The starting design is a 120-residue nanobody modelled against endonuclease YncB, a thermonuclease family protein from Alphaproteobacteria.

Target sequence: MAAHARRNGPHLFKGKCWVIDGDTIVIDSVHIRLAGIDAPELDHPWGLKAKWAMVALCKGQIVTAKVSGELSHDRVVAVCTLPDGRDLAEELVKQGLALDWAAFSGGRYACHEPDGVRKRLWRAAGRQKADARRLH

Starting design: QVQLQESGGGLVQAGGSLRLSCAASGRTDSVNAMAWFRQTPGKEREFVAAIVWSSGFTLYADSVKGRLTISRGNAKNTVSLQMNVLKPDDTAVYYCAAMRELNLRRVDYWGQGTQVTVSS

A model of the two together, with the target as the first chain:
């Protein structure tokens, strides 16, 4: 019990990382959506670049997932960090391979977005607009 | 192919307790997470709790926090749901679920369900 995440506080666990795409990874048989960002889908021109950037960040690393205890879109959502303290989501945004999703991040990663990234990643930007209309 | 057998359902008064169990059999070596869902007539199945077998990581729906506890059972490939301080709103058919990986969008195997009825 003491070694595992608990429901009423931050849930921490860690392990080797398998990358599904730029904002989705698997640690210890748990599918994890990275909190607060949106990466291009694999069929978008930048989707594979985002995936391979995440692979490069996680290669040989034990990744720590800090789960907030909320489910989002039927997936576990977490802030994931490398042993040196770097935030995986932040690193992808800095590389122009994911966008901040302010509705979920509170704007946490917005200052790391390179100029022009929203035009480059227009499908992800469009997804955020579509979600905003659905929610009002 | 995996078969799931639930047990422990029944009738209980509000404030009471029940313990549900689910045993997985068949080709279980690929099952890495197990969960409980519940369903009332006319509504969709609702997630209750999940556990990852290897790590013991648990996840609970907000509606049941603090009252229901999922755990690995004493027998191999068994999970339990301890249900305390039961409310009439907890009345439902409870289903065991098994998954290759914990992903609530993709449940690989379902049990037949066990009825829990909480009377006032």
């Amino acid at each position: 019990m003491a070694a595992h995440a608990r429901r009423n506080g931050p849930h921490l666990f860690k392990g080797k990382c398998w990358v599904i795409d730029g904002d989705t990874i698997v640690i210890d048989s748990v599918h994890i959506r990275l909190a607060g960002i949106d990466a291009p889908e694999l069929d978008h021109p930048w989707g594979l670049k985002a995936k391979w950037a995440m692979v490069a960040l996680c290669k040989g690393q034990i990744v720590t997932a800090k789960v907030s205890g909320e489910l989002s879109h039927d997936r576990v959502v977490a802030v994931c960090t490398l042993p040196d303290g770097r935030d995986l989501a932040e690193e992808l945004v800095k590389q122009g391979l994911a966008l901040d999703w302010a509705a979920f991040s509170g704007g946490r990663y917005a200052c790391h977005e390179p100029d022009g990234v929203r035009k480059r990643l227009w499908r992800a930007a469009g997804r955020q607009k579509a979600d905003a209309r659905r929610l009002h | 192919q995996v078969q799931l057998q639930e047990s422990g359902g029944g009738l209980v008064q509000a404030g009471g307790s029940l313990r549900l169990s689910c045993a997985a059999s068949g080709r279980t070596d690929s099952v890495n997470a197990m969960a409980w869902f519940r369903q009332t007539p006319g509504k969709e199945r609702e997630f209750v709790a999940a556990i990852v077998w290897s790590s013991g990581f648990t996840l609970y729906a907000d509606s049941v926090k603090g009252r229901l506890t999922i755990s690995r059972g004493n027998a191999k490939n068994t999970v339990s749901l301890q249900m305390n301080v039961l409310k009439p709103d907890d009345t439902a058919v409870y289903y065991c679920a098994a998954m290759r990986e914990l992903n609530l969008r993709r449940v690989d195997y379902w049990g037949q369900g066990t009825q829990v009825t909480v009377s006032s």

All structures and binding outcomes here come from computation, not experiment. Residues are numbered sequentially along each chain, and every replacement is in the binder.

The binder's CDR3 lies along a target strand. L102 forms backbone hydrogen bonds with target S29 and H31 and rests on V30, while E101 and N103 both meet target H31. L104 contacts target L71 and D74, and R105 lies along target H73, D74 and R75. In CDR2, S54 and S55 hydrogen-bond to target D28, and F57 sits against target F13 and V67. Binder L59 and framework F47 also cover target L71.

The first variant combines F57L, L102H and R105H and is predicted to bind much more weakly than the start. It shrinks the side chain facing target F13, puts a polar ring where leucine met target V30, and removes the arginine that hydrogen-bonded to the backbone of target H73. The model cannot place this variant reliably, and no single replacement can be blamed.

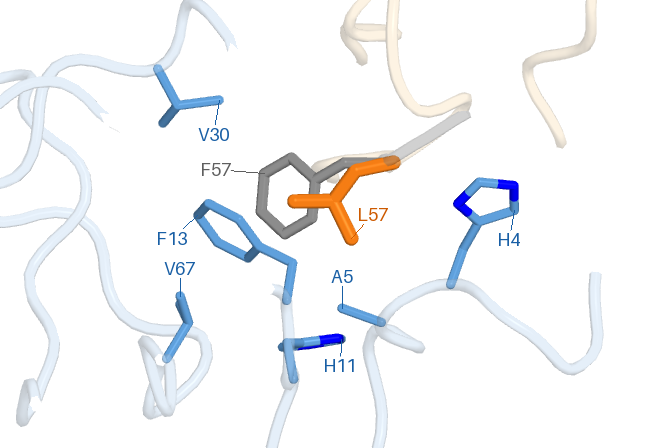
F57L, laid onto the starting pose near target F13, V30 and V67, with the old side chain in gray, the new one in orange and target residues in blue. In every panel, a dashed line is a polar contact in that particular model; the text counts only contacts that most of the models share.

With S55N, G56R and L102V, the design ranks far worse. S55 originally bonds to target D28, while G56 has no lasting contact. Valine is shorter than leucine and branches closer to the backbone, so it may fit poorly beside target V30. No dependable pose emerges to separate this possibility from the CDR2 changes.

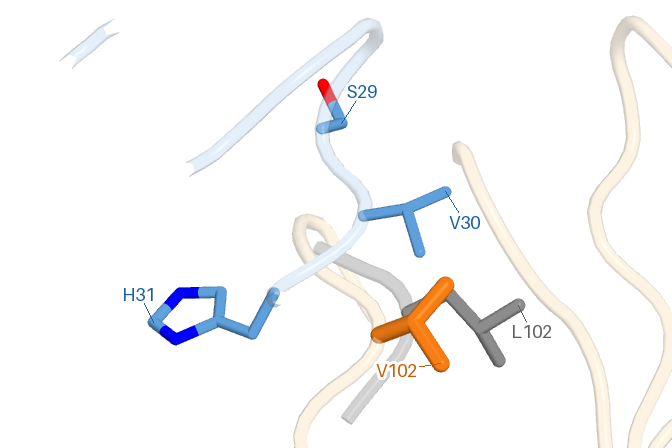
L102V beside target S29, V30 and H31.

N32R, G56A and L104T together are expected to hurt. A long, charged arginine replaces the asparagine resting on target S29, and threonine offers less hydrophobic surface than the leucine against target L71. Either could disturb the fit, as could restricting the glycine backbone, but the new contacts are too uncertain to tell.

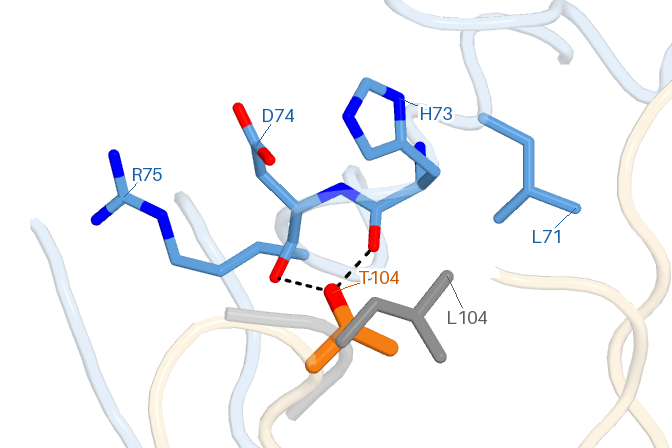
L104T with target L71, H73, D74 and R75.

E101D alone leaves predicted binding about the same. The shorter acid still touches target S29 and H31 but loses the hydrogen bond to H31. Binder T58 and Y60 pick up contacts with target N8, so the lost bond may be either minor or compensated. The starting design is kept.

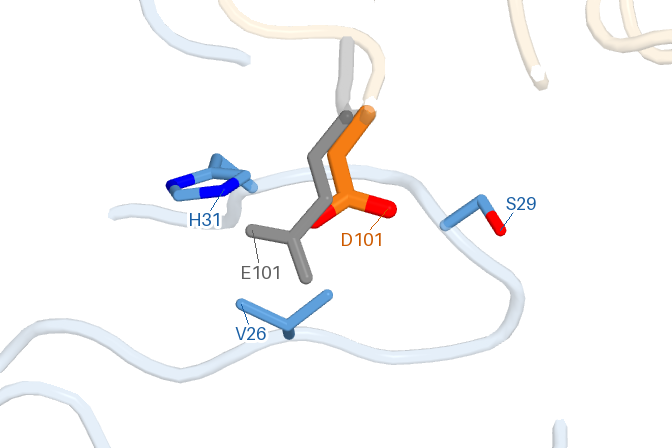
E101D near target V26, S29 and H31.

A variant carrying F57R, T58Y and E101S ranks about level with the start. In a shifted pose, R57 stays against target F13, hydrogen-bonds to the backbone of target L12 and forms a salt bridge with target D28, while S54 and S55 lose their hydrogen bonds to that acid. S101 keeps a bond to target H31, and Y58 finds no steady partner. One set of polar contacts seems to substitute for another, and the replacements are not adopted.

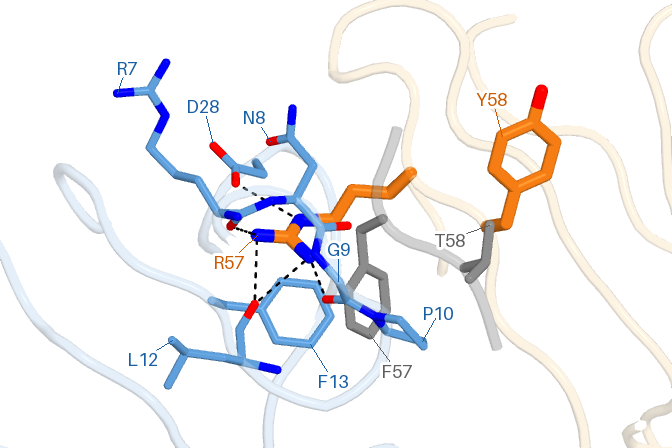
F57R and T58Y, with target residues including N8, L12, F13 and D28.

For G56K, T58K and E101H, the predicted effect is negative. The lysines add positive charge at positions that had no consistent contact, and histidine replaces the glutamate bonded to target H31. The change in charge may matter, but without a trustworthy pose the cause stays open.

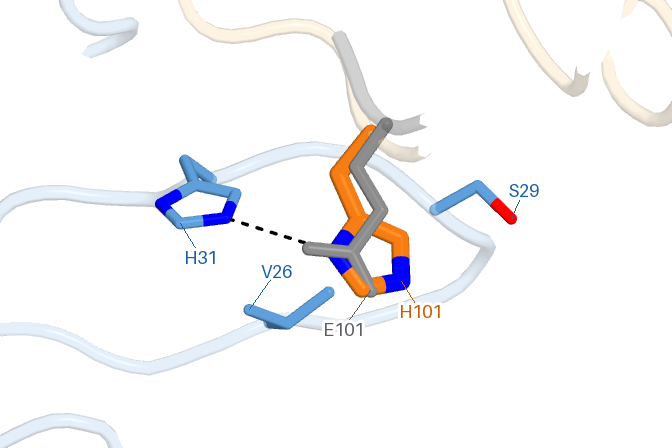
E101H alongside target V26, S29 and H31.

N103F makes little difference to predicted binding. The ring keeps the contact with target H31 and extends to D74 and R75. Meanwhile binder R105 leaves the like-charged target R75 and forms a salt bridge with D74, and binder F57 reaches target H11. These contacts look favorable and do not explain the lack of gain. N103 stays.

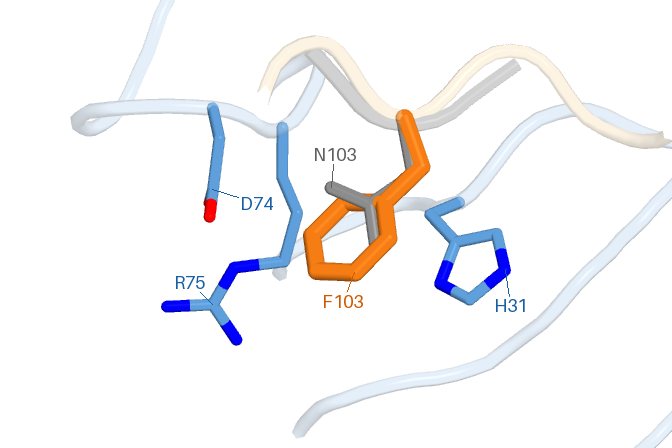
N103F with target H31, D74 and R75.

The combination of S54K, L102Y and L104R is far less likely to bind, by the model. It removes a serine bonded to target D28 and exchanges the leucines on target V30 and L71 for larger, more polar side chains. These hydrophobic contacts may tolerate bulk or charge poorly, although there is no reliable structure to confirm it.

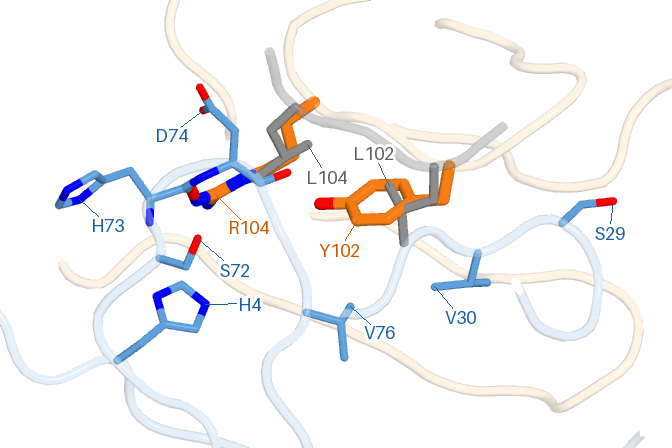
L102Y and L104R, with target residues including S29, V30, D74 and V76.

On its own, F57Y ranks about the same as the starting design. Tyrosine remains against target F13 and touches H11 in place of V67. The site appears to have room for the hydroxyl without benefiting from it, and the replacement is not carried forward.

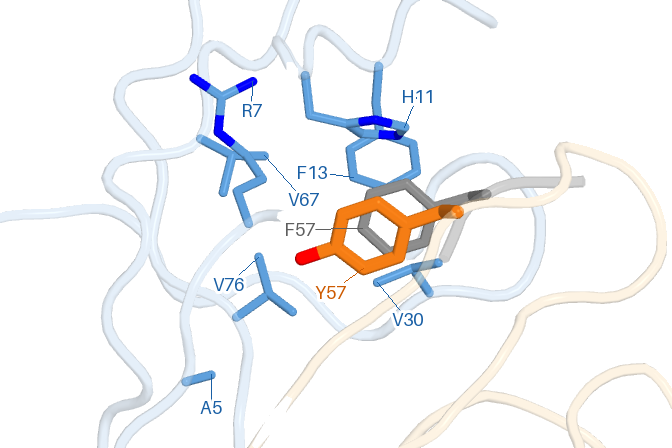
F57Y near target H11, F13, V30 and V67.

S54N, E101L and L102M yield a variant predicted to bind more weakly. It alters a hydrogen-bond partner of target D28, removes the acid bonded to target H31, and puts a more flexible chain where leucine met target V30. Its placement is uncertain, and the effects of the replacements cannot be separated.

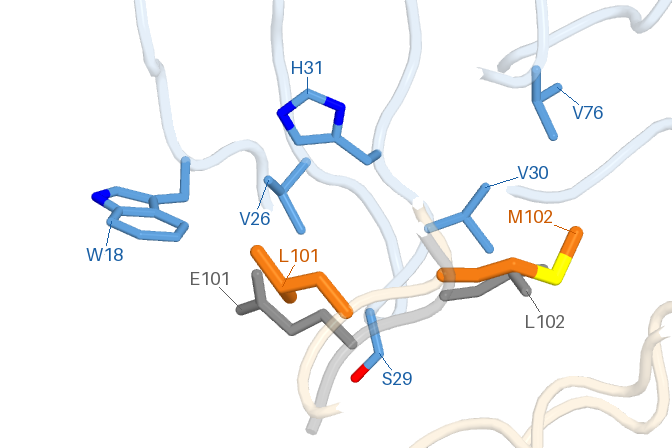
L102M and E101L, with target residues including V26, S29, V30 and H31.

The predicted effect of R105S is neutral. Serine touches only target D74, giving up the backbone hydrogen bond to target H73 and the packing along H73 and R75. It also removes a positive charge from beside target R75, so relief of repulsion may offset the lost contacts. The start remains the best design so far.

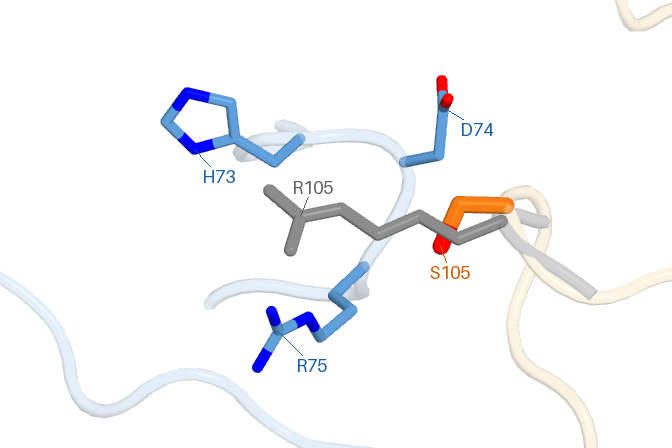
R105S beside target H73, D74 and R75.

Combining S55Q, F57M and L104S makes the design rank much worse. Glutamine lengthens a side chain that already reached target D28, methionine replaces the ring on target F13, and serine removes most of the surface that covered target L71. Lost hydrophobic packing is a plausible cause, but the model settles on no clear arrangement that would show it.

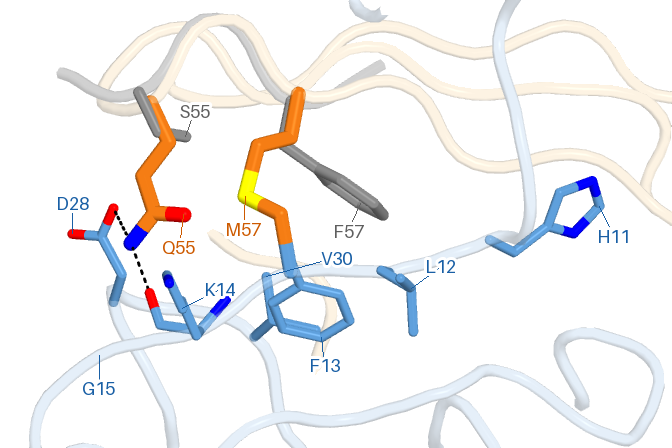
F57M and S55Q, with target residues including H11, F13, D28 and V30.

E101Y is expected neither to help nor to hurt. Tyrosine loses the hydrogen bond to target H31 but lies across V26, S29 and H31. The pose shifts, and binder R105 trades its contact with target R75 for a salt bridge to D74. Position 101 apparently does not need an acid, though this variant is not kept.

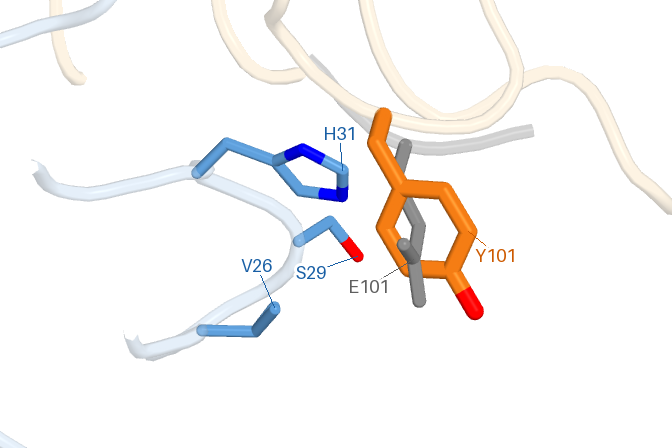
E101Y with target V26, S29 and H31.

The variant with A33V, W53L and E101L is predicted to bind more tightly and becomes the best design so far. L101 rests on target V26 and S29 and no longer bonds to H31. V33 only grazes target S29, and position 53 has no steady contact before or after. Leucine against valine is a reasonable hydrophobic match, but the other replacements could help by shaping the loops. E101L also appeared in an earlier variant that ranked worse, so the credit belongs to the set, and all three are carried forward.

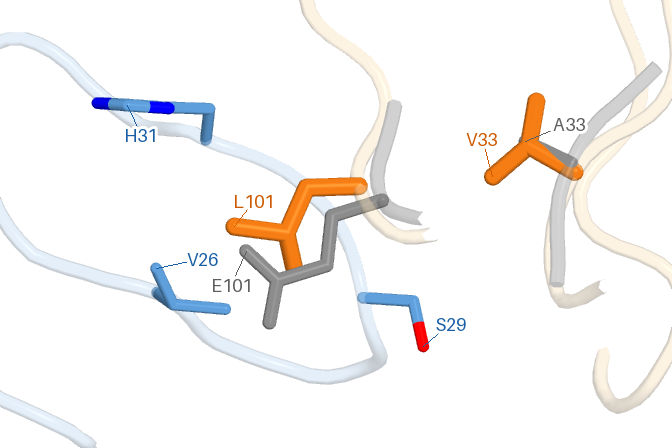
E101L and A33V near target V26, S29 and H31.

On this new background, S55G, G56F and N103S rank worse. Glycine gives up the hydrogen bond from position 55 to target D28, and S103 still touches target H31 but lacks the bond that N103 makes in the best design so far. The binder shifts, with G55 and F56 only brushing target A3. Polar contacts seem to be lost with little packing gained in return.

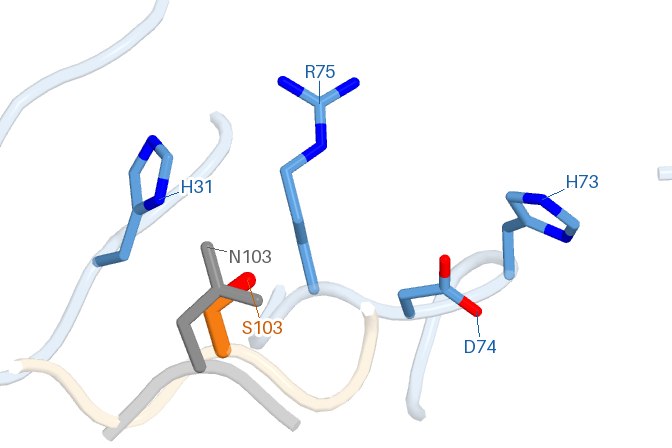
N103S with target H31, H73, D74 and R75.

S55T, G56K and L59P make the design less likely to bind, by the model. T55 touches target D28 without hydrogen-bonding to it, and binder S54 loses its bond to that acid too. P59 retains contact with target L71, while K56 finds no regular partner. Leaving the carboxylate without these hydrogen bonds may be costly, and proline may also strain the binder backbone. The variant is set aside.

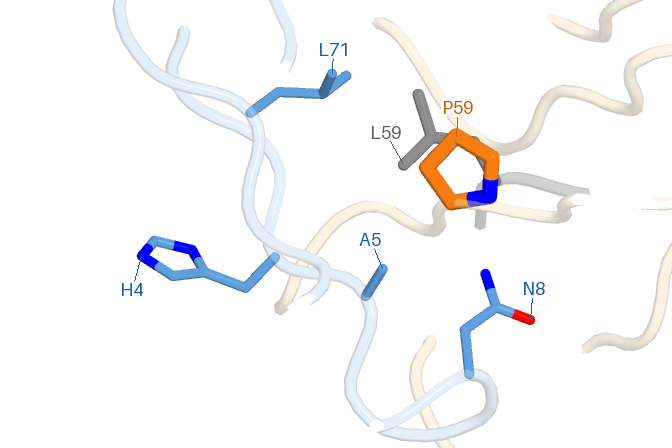
L59P near target H4, A5, N8 and L71.

With F57L alone, the variant is predicted to bind far more tightly than the best design so far, and it is kept. Phenylalanine lay against target F13 and V30, whereas leucine meets F13 and D28. The pose shifts, bringing binder F47 onto target S72, binder V52 onto target S29 and binder L59 onto target H11. Binder S54 loses its bond to target D28, and binder N103 leaves target H31. The smaller side chain may let the surrounding surface settle more closely. F57L was also in the first variant, which suggests that its companions there, or the different background, account for that poor result.

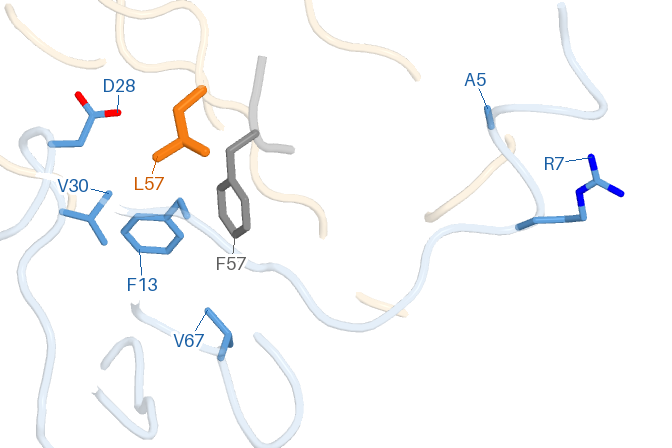
F57L, with target residues including F13, D28, V30 and V67.

The best design overall carries A33V, W53L, F57L and E101L. It ranks far better than the start, and its interface is predicted with moderate confidence.

Final design: QVQLQESGGGLVQAGGSLRLSCAASGRTDSVNVMAWFRQTPGKEREFVAAIVLSSGLTLYADSVKGRLTISRGNAKNTVSLQMNVLKPDDTAVYYCAAMRLLNLRRVDYWGQGTQVTVSS

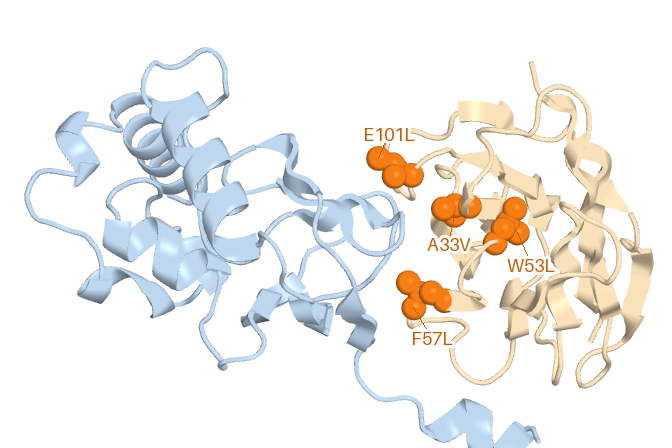
The whole final complex, with the target in pale blue, the binder in pale orange and side chains that differ from the start as orange spheres.

The predictions favor a binder that pairs its CDR3 backbone with target S29 and H31 and surrounds that pairing with medium-sized hydrophobic side chains. Binder L101 covers target V26, L102 covers target V30, and L104 joins F47 and L59 around target L71. In CDR2, the clearest preference is for leucine over phenylalanine at position 57, against target F13, at least alongside V33, L53 and L101. A small hydrogen-bond donor at position 55, as serine provides, appears to suit target D28. Positions 101, 103 and 105 are more permissive, since each accepts a very different side chain with little predicted change.

The predictions argue against replacing L102, L104 or S55, or adding a side chain at G56. Every variant that does so ranks worse, although each also carries other replacements, so these cautions are inferences. Extra aromatic contacts or salt bridges alone bring no clear gain. The favored design keeps the backbone pairing and the serine bond to target D28, and fits leucines against the hydrophobic patches around them.